The target is an ACT domain-containing protein from Hyphomicrobiales, and the sequence used here may be a single domain of it. The site is a mostly helical surface with an adjoining loop and strand, and the binder is an antibody Fv.

Target sequence: MTNLAQPFVLTLTCDDRAGIVAAVTSQLHVLDTNIVESNQYWDRATNCFFMRIAFTPSGETSADRIERGLAPVLGQFEMQGRLIDCRKVTS

Starting design: VH: EVQLQQSGPELVKPGASVKISCKASGYTNTILYINWMKQSPEKSLEWIGEIRISKGTTTDNQKFKAKATLTVDKSSSTAYMQLKSLTSEDSAVYYCARSDFNYWGQGTSVTVSS VL: DIVLTQSPASLAVSLGQRATISCRASESLDKYGYNPLQWYQQKPGQPPKVLIYAASNLQSGVPARFSGSGSGTDFSLNIHPVEEDDIAMYFCQQNDVDSVTFGGGTKLEIK

Predicted structure:
């Protein structure tokens, strides 16, 4: 009974470019997810963009489907990305 | 620098099989998929499928499921596509491309002749 | 699968004039204002090269005489002024999570 909705966490790094947040969030919406938390930072000294997004799937969306759907966006913006499936993590 | 290097041209007989390679280099993102496309003379590109380099998992276009098999050698970051039971309809140039389709291999010409 | 229908199949244009290539999708590609429709140029013996991404964004390093427009189901690639270097095949492409489809292509020639 403790299978409460647990988020996916996506972390991204790249050079800052216009449209990153919009592209990532739009694609997550297409993948039937709900964003729970979003934090972004721009490091002016290195021009690096950092983003962390926690989101929950609607129904049967899998980590594999999310990664496949994000891969084109990650490529377009030359991002390094990591998806963590918190549904597999227990306290 | 990201590069996709494909294997060289193939001249094969009907009924044979061929295995085309696509080596990815200069890439450090663990979320990397290699896409395969077929381009027949005077025809548009057709998507064959994709394979996750780090995992070997695939998503295939049903049209090509019986024709093409996608595999990967994770240690060398090399994707492979095997085409089997070749016919003249399989004569084409085959491309690999990164998930965003901004980086393409140079293409591999496959010619099936009797 | 989403079908992309390009027109015309072949186009001959004088140097310095405008070339317009159309791509129509069988269903709307619009995702909350985002349209994942790309345009590619392919010269003989070479792989495709991206010109435009997300319907209207010029890829880095591509000359400003290339432009894209449209949304939903109707998209256009515009080349003005046309130069000799533009002799090529042009394709539209959509990338959905479950499939990738390409338009039938348009051959551009110089009169």
């Amino acid at each position: 009974m403790t299978n409460l909705a647990q988020p996916f966490v996506l972390t991204l790094t790249c050079d800052d470019r216009a449209g990153i947040v919009a592209a990532v969030t739009s694609q997550l919406h297409v993948l039937d997810t709900n964003i729970v938390e979003s934090n972004q930072y721009w490091d002016r000294a290195t021009n690096c963009f950092f983003m962390r997004i926690a989101f929950t799937p609607s129904g049967e969306t899998s980590a594999d489907r999310i990664e496949r759907g994000l891969a084109p966006v990650l490529g377009q913006f030359e991002m390094q990305g990591r998806l963590i499936d918190c549904r597999k993590v227990t306290s | 620098e990201v590069q996709l290097q494909q294997s060289g041209p193939e001249l094969v007989k009907p009924g044979a099989s061929v295995k085309i390679s696509c080596k990815a280099s200069g890439y450090t993102n663990t979320i990397l998929y290699i896409n395969w496309m077929k381009q027949s003379p005077e025809k548009s590109l057709e998507w064959i499928g994709e394979i996750r380099i780090s995992k070997g998992t695939t998503t295939d276009n049903q049209k090509f499921k019986a024709k093409a098999t996608l595999t990967v050698d994770k240690s060398s970051s090399t994707a492979y596509m095997q085409l089997k039971s070749l016919t003249s309809e399989d004569s084409a140039v085959y491309y690999c491309a990164r998930s965003d389709f901004n980086y393409w291999g140079q293409g591999t010409s496959v010619t099936v002749s009797s | 699968d989403i079908v992309l229908t390009q027109s015309p199949a072949s186009l001959a244009v004088s140097l310095g004039q405008r070339a317009t290539i159309s791509c129509r999708a069988s269903e709307s590609l619009d995702k909350y204002g985002y349209n994942p429709l790309q345009w590619y140029q392919q010269k003989p013996g070479q792989p495709p090269k991206v010109l435009i991404y997300a319907a209207s964004n010029l890829q880095s390093g591509v000359p400003a005489r290339f432009s894209g427009s449209g949304s939903g189901t109707d998209f256009s690639l515009n080349i003005h002024p046309v130069e000799e270097d533009d002799i090529a095949m042009y394709f539209c492409q959509q990338n959905d999570v479950d499939s990738v489809t390409f338009g039938g292509g348009t051959k551009l020639e110089i009169k």

All structures and binding changes here are computer predictions, not laboratory measurements. Numbering is sequential along each chain, with no antibody scheme applied. Binder residues are marked heavy-chain or light-chain, and unmarked ones belong to the target.

The site takes in A23 to L31 and A63 to L83. Each candidate is built on the running best, initially the starting design, and compared with it.

## Candidate 1

The swaps are heavy-chain N29S and R52N and light-chain K31G. The asparagine hydrogen-bonds to the backbone of M79, the arginine forms a salt bridge with E67, and the lysine rests against V30.

Predicted affinity increases, and all three swaps enter the running best. The new residues only graze the target, but heavy-chain Y33 gains a hydrogen bond to the D64 backbone and light-chain Y34 reaches A23. Shorter side chains may let the loops settle closer, though no single swap can take the credit.

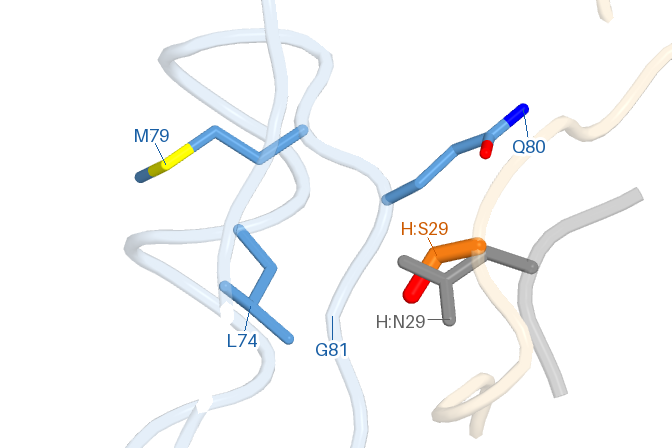
Heavy-chain N29S near L74, M79, Q80 and G81, with the old side chain gray, the new one orange and target residues blue. Throughout, dashed lines are the polar contacts of just the one model drawn; the description keeps to bonds found in a majority of the models.

## Candidate 2

Heavy-chain S54N and N102R come with light-chain G33Y. The serine has no lasting contact, the asparagine hydrogen-bonds to Q76, and the glycine brushes S26, Q27 and V30.

Computed binding goes down, so the swaps are dropped. The arginine bonds to E78 and the G75 backbone, and the tyrosine meets A23 and S26. However, light-chain Y34 loses its backbone hydrogen bond to Q27, and light-chain V97 leaves G69. The added bulk may unsettle existing contacts.

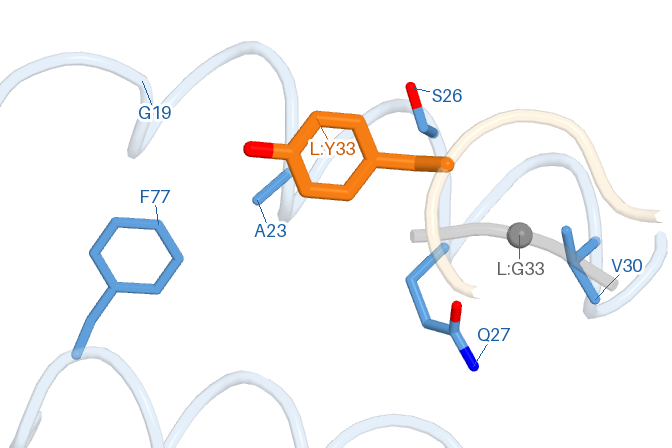
Light-chain G33Y beside A23, S26, Q27 and V30.

## Candidate 3

This candidate combines heavy-chain I31V and K55G with light-chain Y34N. The isoleucine sits against E67, L74 and G81, and the lysine pairs with D64 and E67. The tyrosine touches A23, V73 and F77 and makes a backbone hydrogen bond to Q27.

The set is expected to reduce affinity sharply and is discarded. Valine keeps only L74, glycine loses the salt bridges, and asparagine merely skims S26 and Q27. Lost nonpolar contact and lost charge pairing could both contribute.

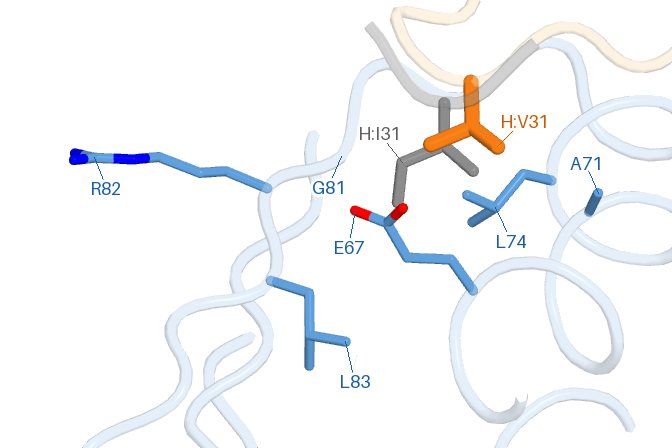
Heavy-chain I31V among E67, L74, G81 and L83.

## Candidate 4

Heavy-chain I31L and Y33D are tried together. The isoleucine contacts E67, L74 and G81, while the tyrosine lies across E67, R68 and A71 and bonds to the D64 backbone.

Predicted affinity decreases steeply, and neither swap is kept. The complex cannot be modelled reliably, so the new contacts are unknown. Replacing a ring with a negative charge near D64 and E67 is a plausible cause, but leucine's different shape may also matter.

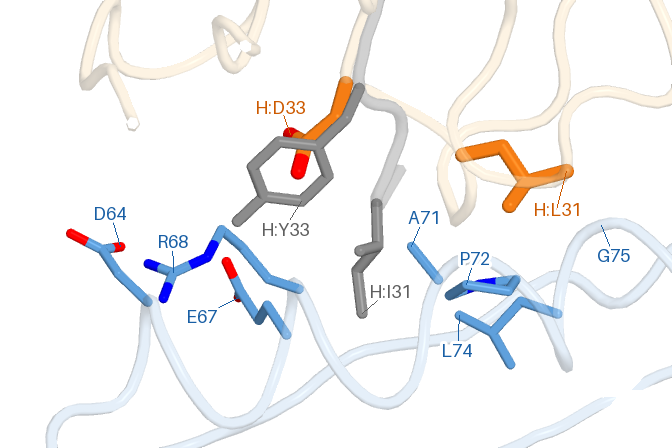
Heavy-chain I31L and Y33D laid onto the earlier design's pose, near D64, E67, R68, A71 and L74.

## Candidate 5

Heavy-chain S99A removes the hydroxyl from a CDR-H3 serine that touches A71.

Computed binding goes down, and serine stays. Alanine touches both A71 and P72, while heavy-chain Y33 loses its bond to the D64 backbone. The hydroxyl might help shape the loop, but the contacts give no clear explanation.

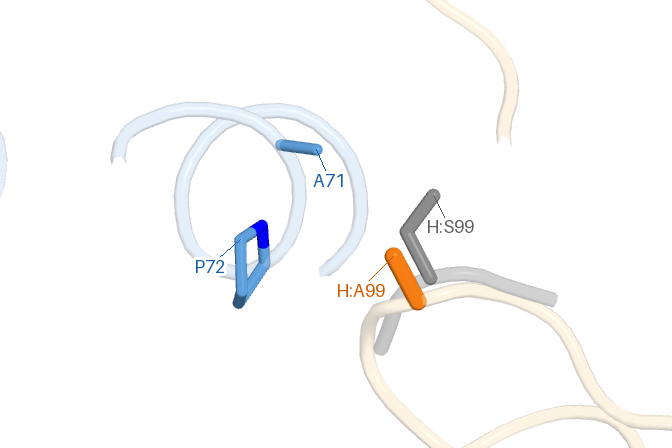
Heavy-chain S99A next to A71 and P72.

## Candidate 6

Heavy-chain T57A alters a residue resting on D64, and light-chain G33T alters the glycine skimming S26, Q27 and V30.

Predicted affinity holds about level, leaving the running best as it is. Alanine keeps only faint contact with D64. The new threonine touches S26 and makes a backbone hydrogen bond to it, while light-chain Y34 loses its bond to Q27. Gains and losses may cancel.

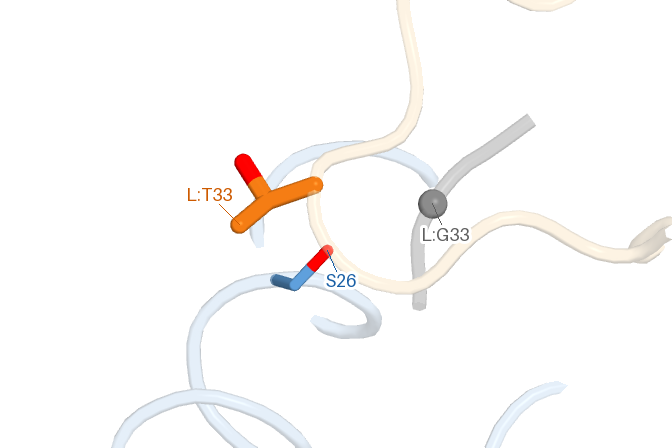
Light-chain G33T at S26, with the old binder laid onto the new pose.

## Candidate 7

Heavy-chain K55E reverses the charge of the CDR-H2 lysine that bridges to D64 and E67.

This swap is expected to reduce affinity greatly, so lysine remains. The glutamate lies close to both acidic residues, and new hydrogen bonds to D64 from heavy-chain Y33 and T57 do not compensate. Repulsion has probably replaced attraction. This single swap also suggests that losing the lysine contributed in candidate 3.

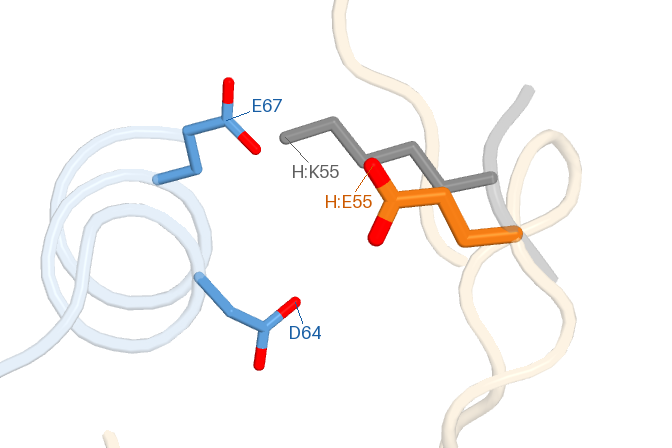
Heavy-chain K55E facing D64 and E67.

## Candidate 8

Light-chain Y53H changes a framework tyrosine that leans on Q76.

Computed binding goes down a long way, and the swap is set aside. Histidine still touches Q76, but its surroundings rearrange. Q76 trades its hydrogen bond with heavy-chain N102 for bonds with light-chain Y34 and Q38, and light-chain Y34 lets go of Q27 and F77. The shorter ring may support this region poorly, though the contacts do not explain so large a drop.

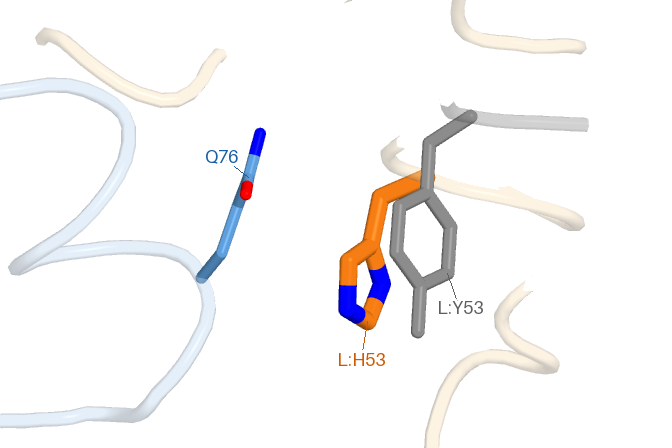
Light-chain Y53H against Q76.

## Candidate 9

Light-chain G33P replaces the CDR-L1 glycine that lightly contacts S26, Q27 and V30.

Predicted affinity decreases, and glycine is retained. Proline just brushes S26, H29 and V30, and the hydrogen bonds from light-chain Y34 to Q27 and heavy-chain Y33 to D64 disappear. Since threonine seems tolerated here, proline's rigid backbone is a likelier problem than its size.

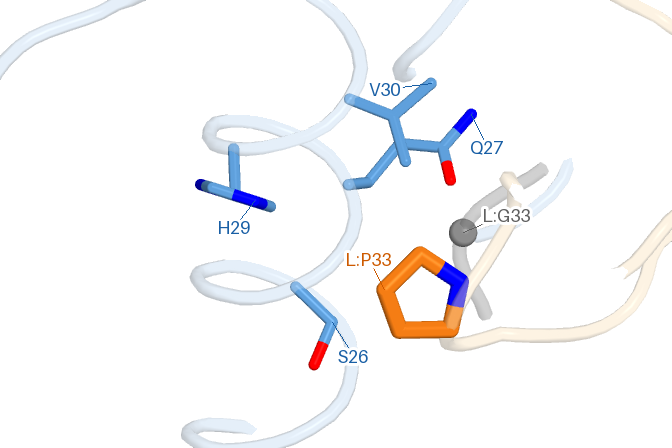
Light-chain G33P near S26, Q27, H29 and V30.

## Candidate 10

The swaps are heavy-chain I31K and light-chain V97E. The isoleucine meets E67, L74 and G81, and the valine nestles against L31, R65 and G69.

Computed binding goes down heavily, and both are rejected. No trustworthy arrangement of the complex emerges. Each swap puts a charge where a branched hydrocarbon meets a leucine, and the cost of burying it may outweigh any attraction to E67 or R65. Either swap could be responsible.

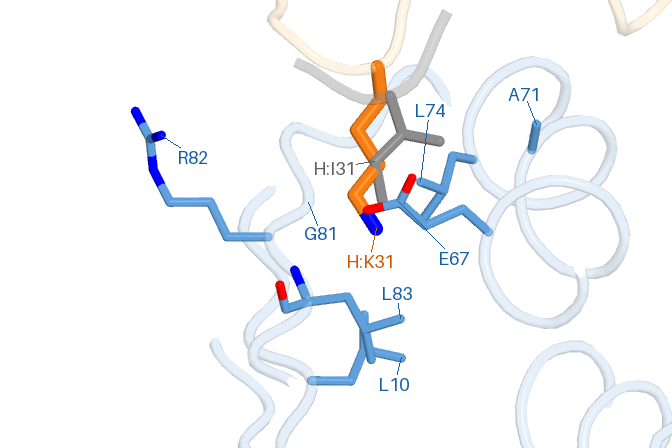
Heavy-chain I31K laid onto the earlier design's pose, among E67, L74, G81 and L83.

## Candidate 11

Heavy-chain Y33F is paired with light-chain A55I. The tyrosine covers E67, R68 and A71 and bonds to the D64 backbone, whereas the alanine makes no consistent contact.

The pair is expected to enhance affinity, and both join the running best. Phenylalanine keeps the ring contacts without the hydrogen bond, and isoleucine stays off the target. Heavy-chain T57 now bonds to D64, heavy-chain S99 reaches P72, and heavy-chain K55 gives up D64 but keeps E67. The ring seems to matter more than its hydroxyl, although the gain could come indirectly from the isoleucine.

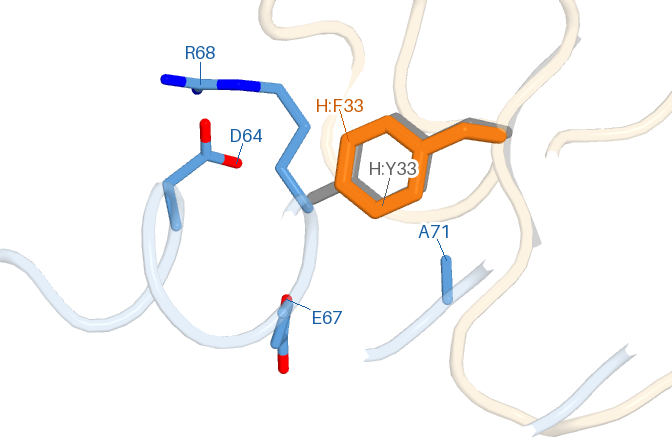
Heavy-chain Y33F over D64, E67, R68 and A71.

## Candidate 12

Heavy-chain Y27L changes a CDR-H1 residue with no regular hold on the target.

Computed binding hardly moves, and the swap is not adopted. Leucine makes no lasting contact either, as expected for a position outside the interface. Elsewhere, heavy-chain I31 gains R82 and heavy-chain S99 loses P72.

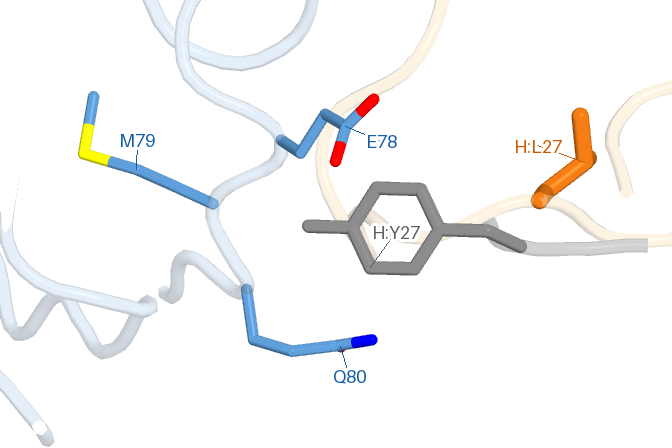
Heavy-chain Y27L, with E78, M79 and Q80.

## Candidate 13

Heavy-chain Y103F and light-chain G31T alter residues that graze E78 and V30, respectively.

Predicted affinity is essentially unchanged, so the running best stands. Phenylalanine loses the faint E78 contact, and threonine only brushes V30. Both positions seem too peripheral for these modest changes to matter.

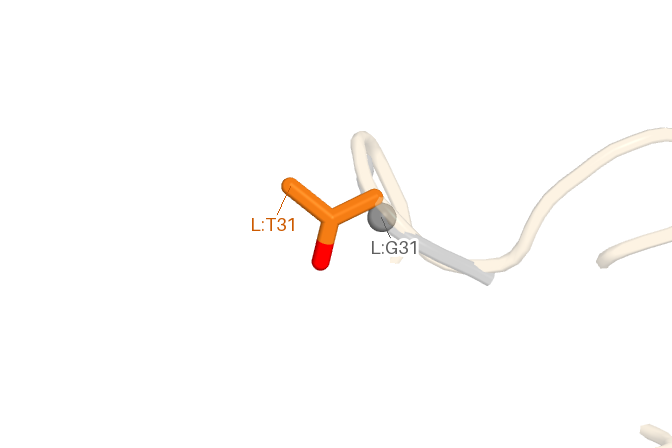
Light-chain G31T, with no target residue close enough to be drawn.

## Candidate 14

Light-chain N95R lengthens a CDR-L3 residue that only just reaches P72.

Computed binding goes up, and the arginine is carried into the running best. It lies against P72 and forms no salt bridge. The likely benefit is reach, since arginine's long side chain offers methylene groups that can cover a proline ring.

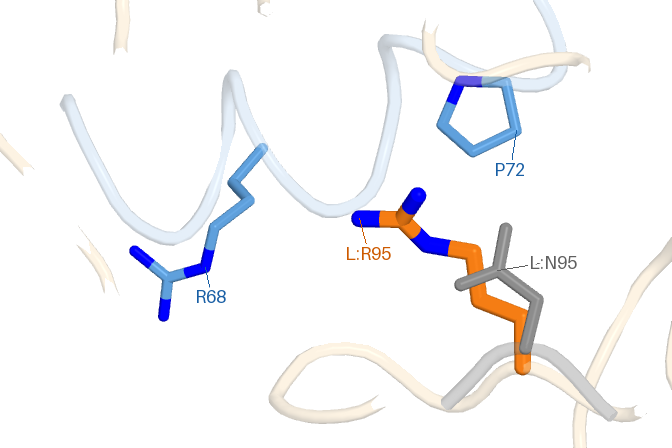
Light-chain N95R near R68 and P72.

## Candidate 15

Heavy-chain T59K comes with light-chain N35D and Y53R. The threonine touches and hydrogen-bonds to R68, the asparagine skims Q27, and the tyrosine rests on Q76.

Predicted affinity stays about the same, and none is kept. Lysine touches R68 despite their like charges, aspartate grazes Q76, and arginine preserves the Q76 contact. Q76 loses its hydrogen bonds with heavy-chain N102 and light-chain Q59, but its backbone gains one from heavy-chain D100. The bonding around Q76 appears adaptable, though opposing effects could be hidden.

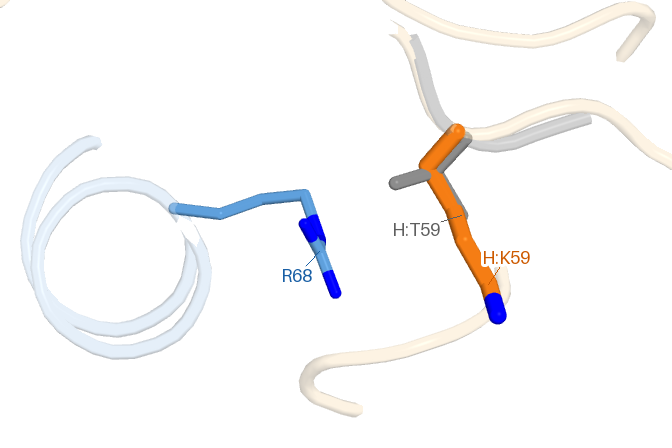
Heavy-chain T59K beside R68.

## Candidate 16

Light-chain G33R and Y53F replace the glycine near S26, Q27 and V30 and the tyrosine against Q76.

Computed binding shows no real change, and the running best is unaltered. Arginine rests on V30, and phenylalanine still meets Q76. The tyrosine's hydroxyl seems dispensable, and the glycine's position can apparently hold a long, flexible side chain.

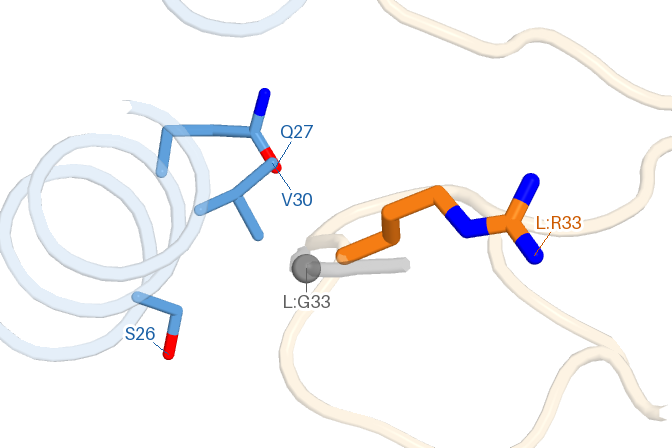
Light-chain G33R near S26, Q27 and V30.

## Candidate 17

Heavy-chain D100I changes the CDR-H3 aspartate lying against P72 and G75.

Predicted affinity decreases substantially, so aspartate stays. Isoleucine keeps those contacts and adds Q76, but heavy-chain R98 no longer lies against G75, and heavy-chain S99 leaves A71 and P72. The branched, nonpolar side chain probably pushes its neighbors off the helix.

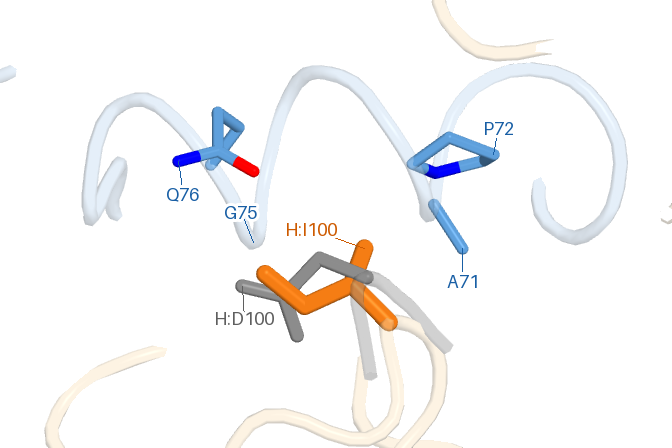
Heavy-chain D100I along A71, P72, G75 and Q76.

## Candidate 18

Heavy-chain T59N replaces the threonine that touches and hydrogen-bonds to R68.

The swap is expected to leave affinity about where it is, and is not taken up. Asparagine keeps the contact without the hydrogen bond. Together with candidate 15, this suggests that the bond contributes little.

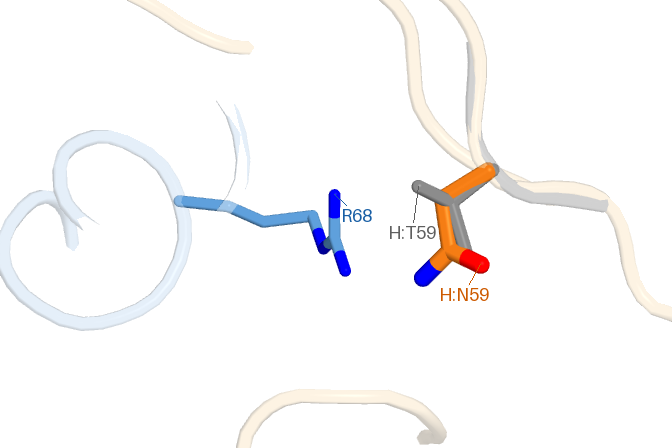
Heavy-chain T59N next to R68.

## What this target wants

The overall best is candidate 14, whose predicted affinity is far above that of the starting design, with a confidently modelled interface. It carries heavy-chain N29S, Y33F and R52N and light-chain K31G, A55I and N95R.

Final design: VH: EVQLQQSGPELVKPGASVKISCKASGYTSTILFINWMKQSPEKSLEWIGEINISKGTTTDNQKFKAKATLTVDKSSSTAYMQLKSLTSEDSAVYYCARSDFNYWGQGTSVTVSS VL: DIVLTQSPASLAVSLGQRATISCRASESLDGYGYNPLQWYQQKPGQPPKVLIYAISNLQSGVPARFSGSGSGTDFSLNIHPVEEDDIAMYFCQQRDVDSVTFGGGTKLEIK

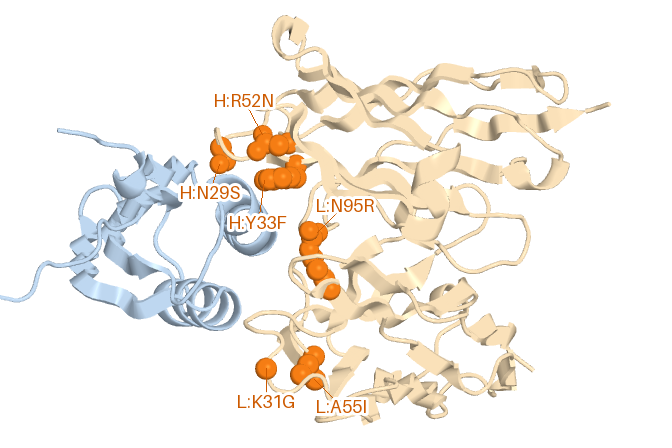
The final complex, with the target pale blue, the binder pale orange and side chains that differ from the start as orange spheres.

The predictions favor a close fit along the helical stretch from D64 to Q76. The clearest evidence, from single swaps, supports a positive charge at heavy-chain 55 facing E67, serine and aspartate at heavy-chain 99 and 100 against A71, P72 and G75, and arginine at light-chain 95 reaching P72. Light-chain 53, against Q76, appears to accept tyrosine, phenylalanine or arginine.

Grouped swaps suggest, less firmly, keeping an aromatic ring at heavy-chain 33 over E67, R68 and A71, and isoleucine at heavy-chain 31 against L74. They likewise favor tyrosine at light-chain 34 against V73 and F77, and valine at light-chain 97 against L31.

The predictions argue against negative charge facing D64 and E67, charges at the nonpolar contacts, isoleucine at heavy-chain 100, histidine at light-chain 53 and proline at light-chain 33. They also caution against judging a swap by its own new contacts, since these can come at the expense of its neighbors' fit.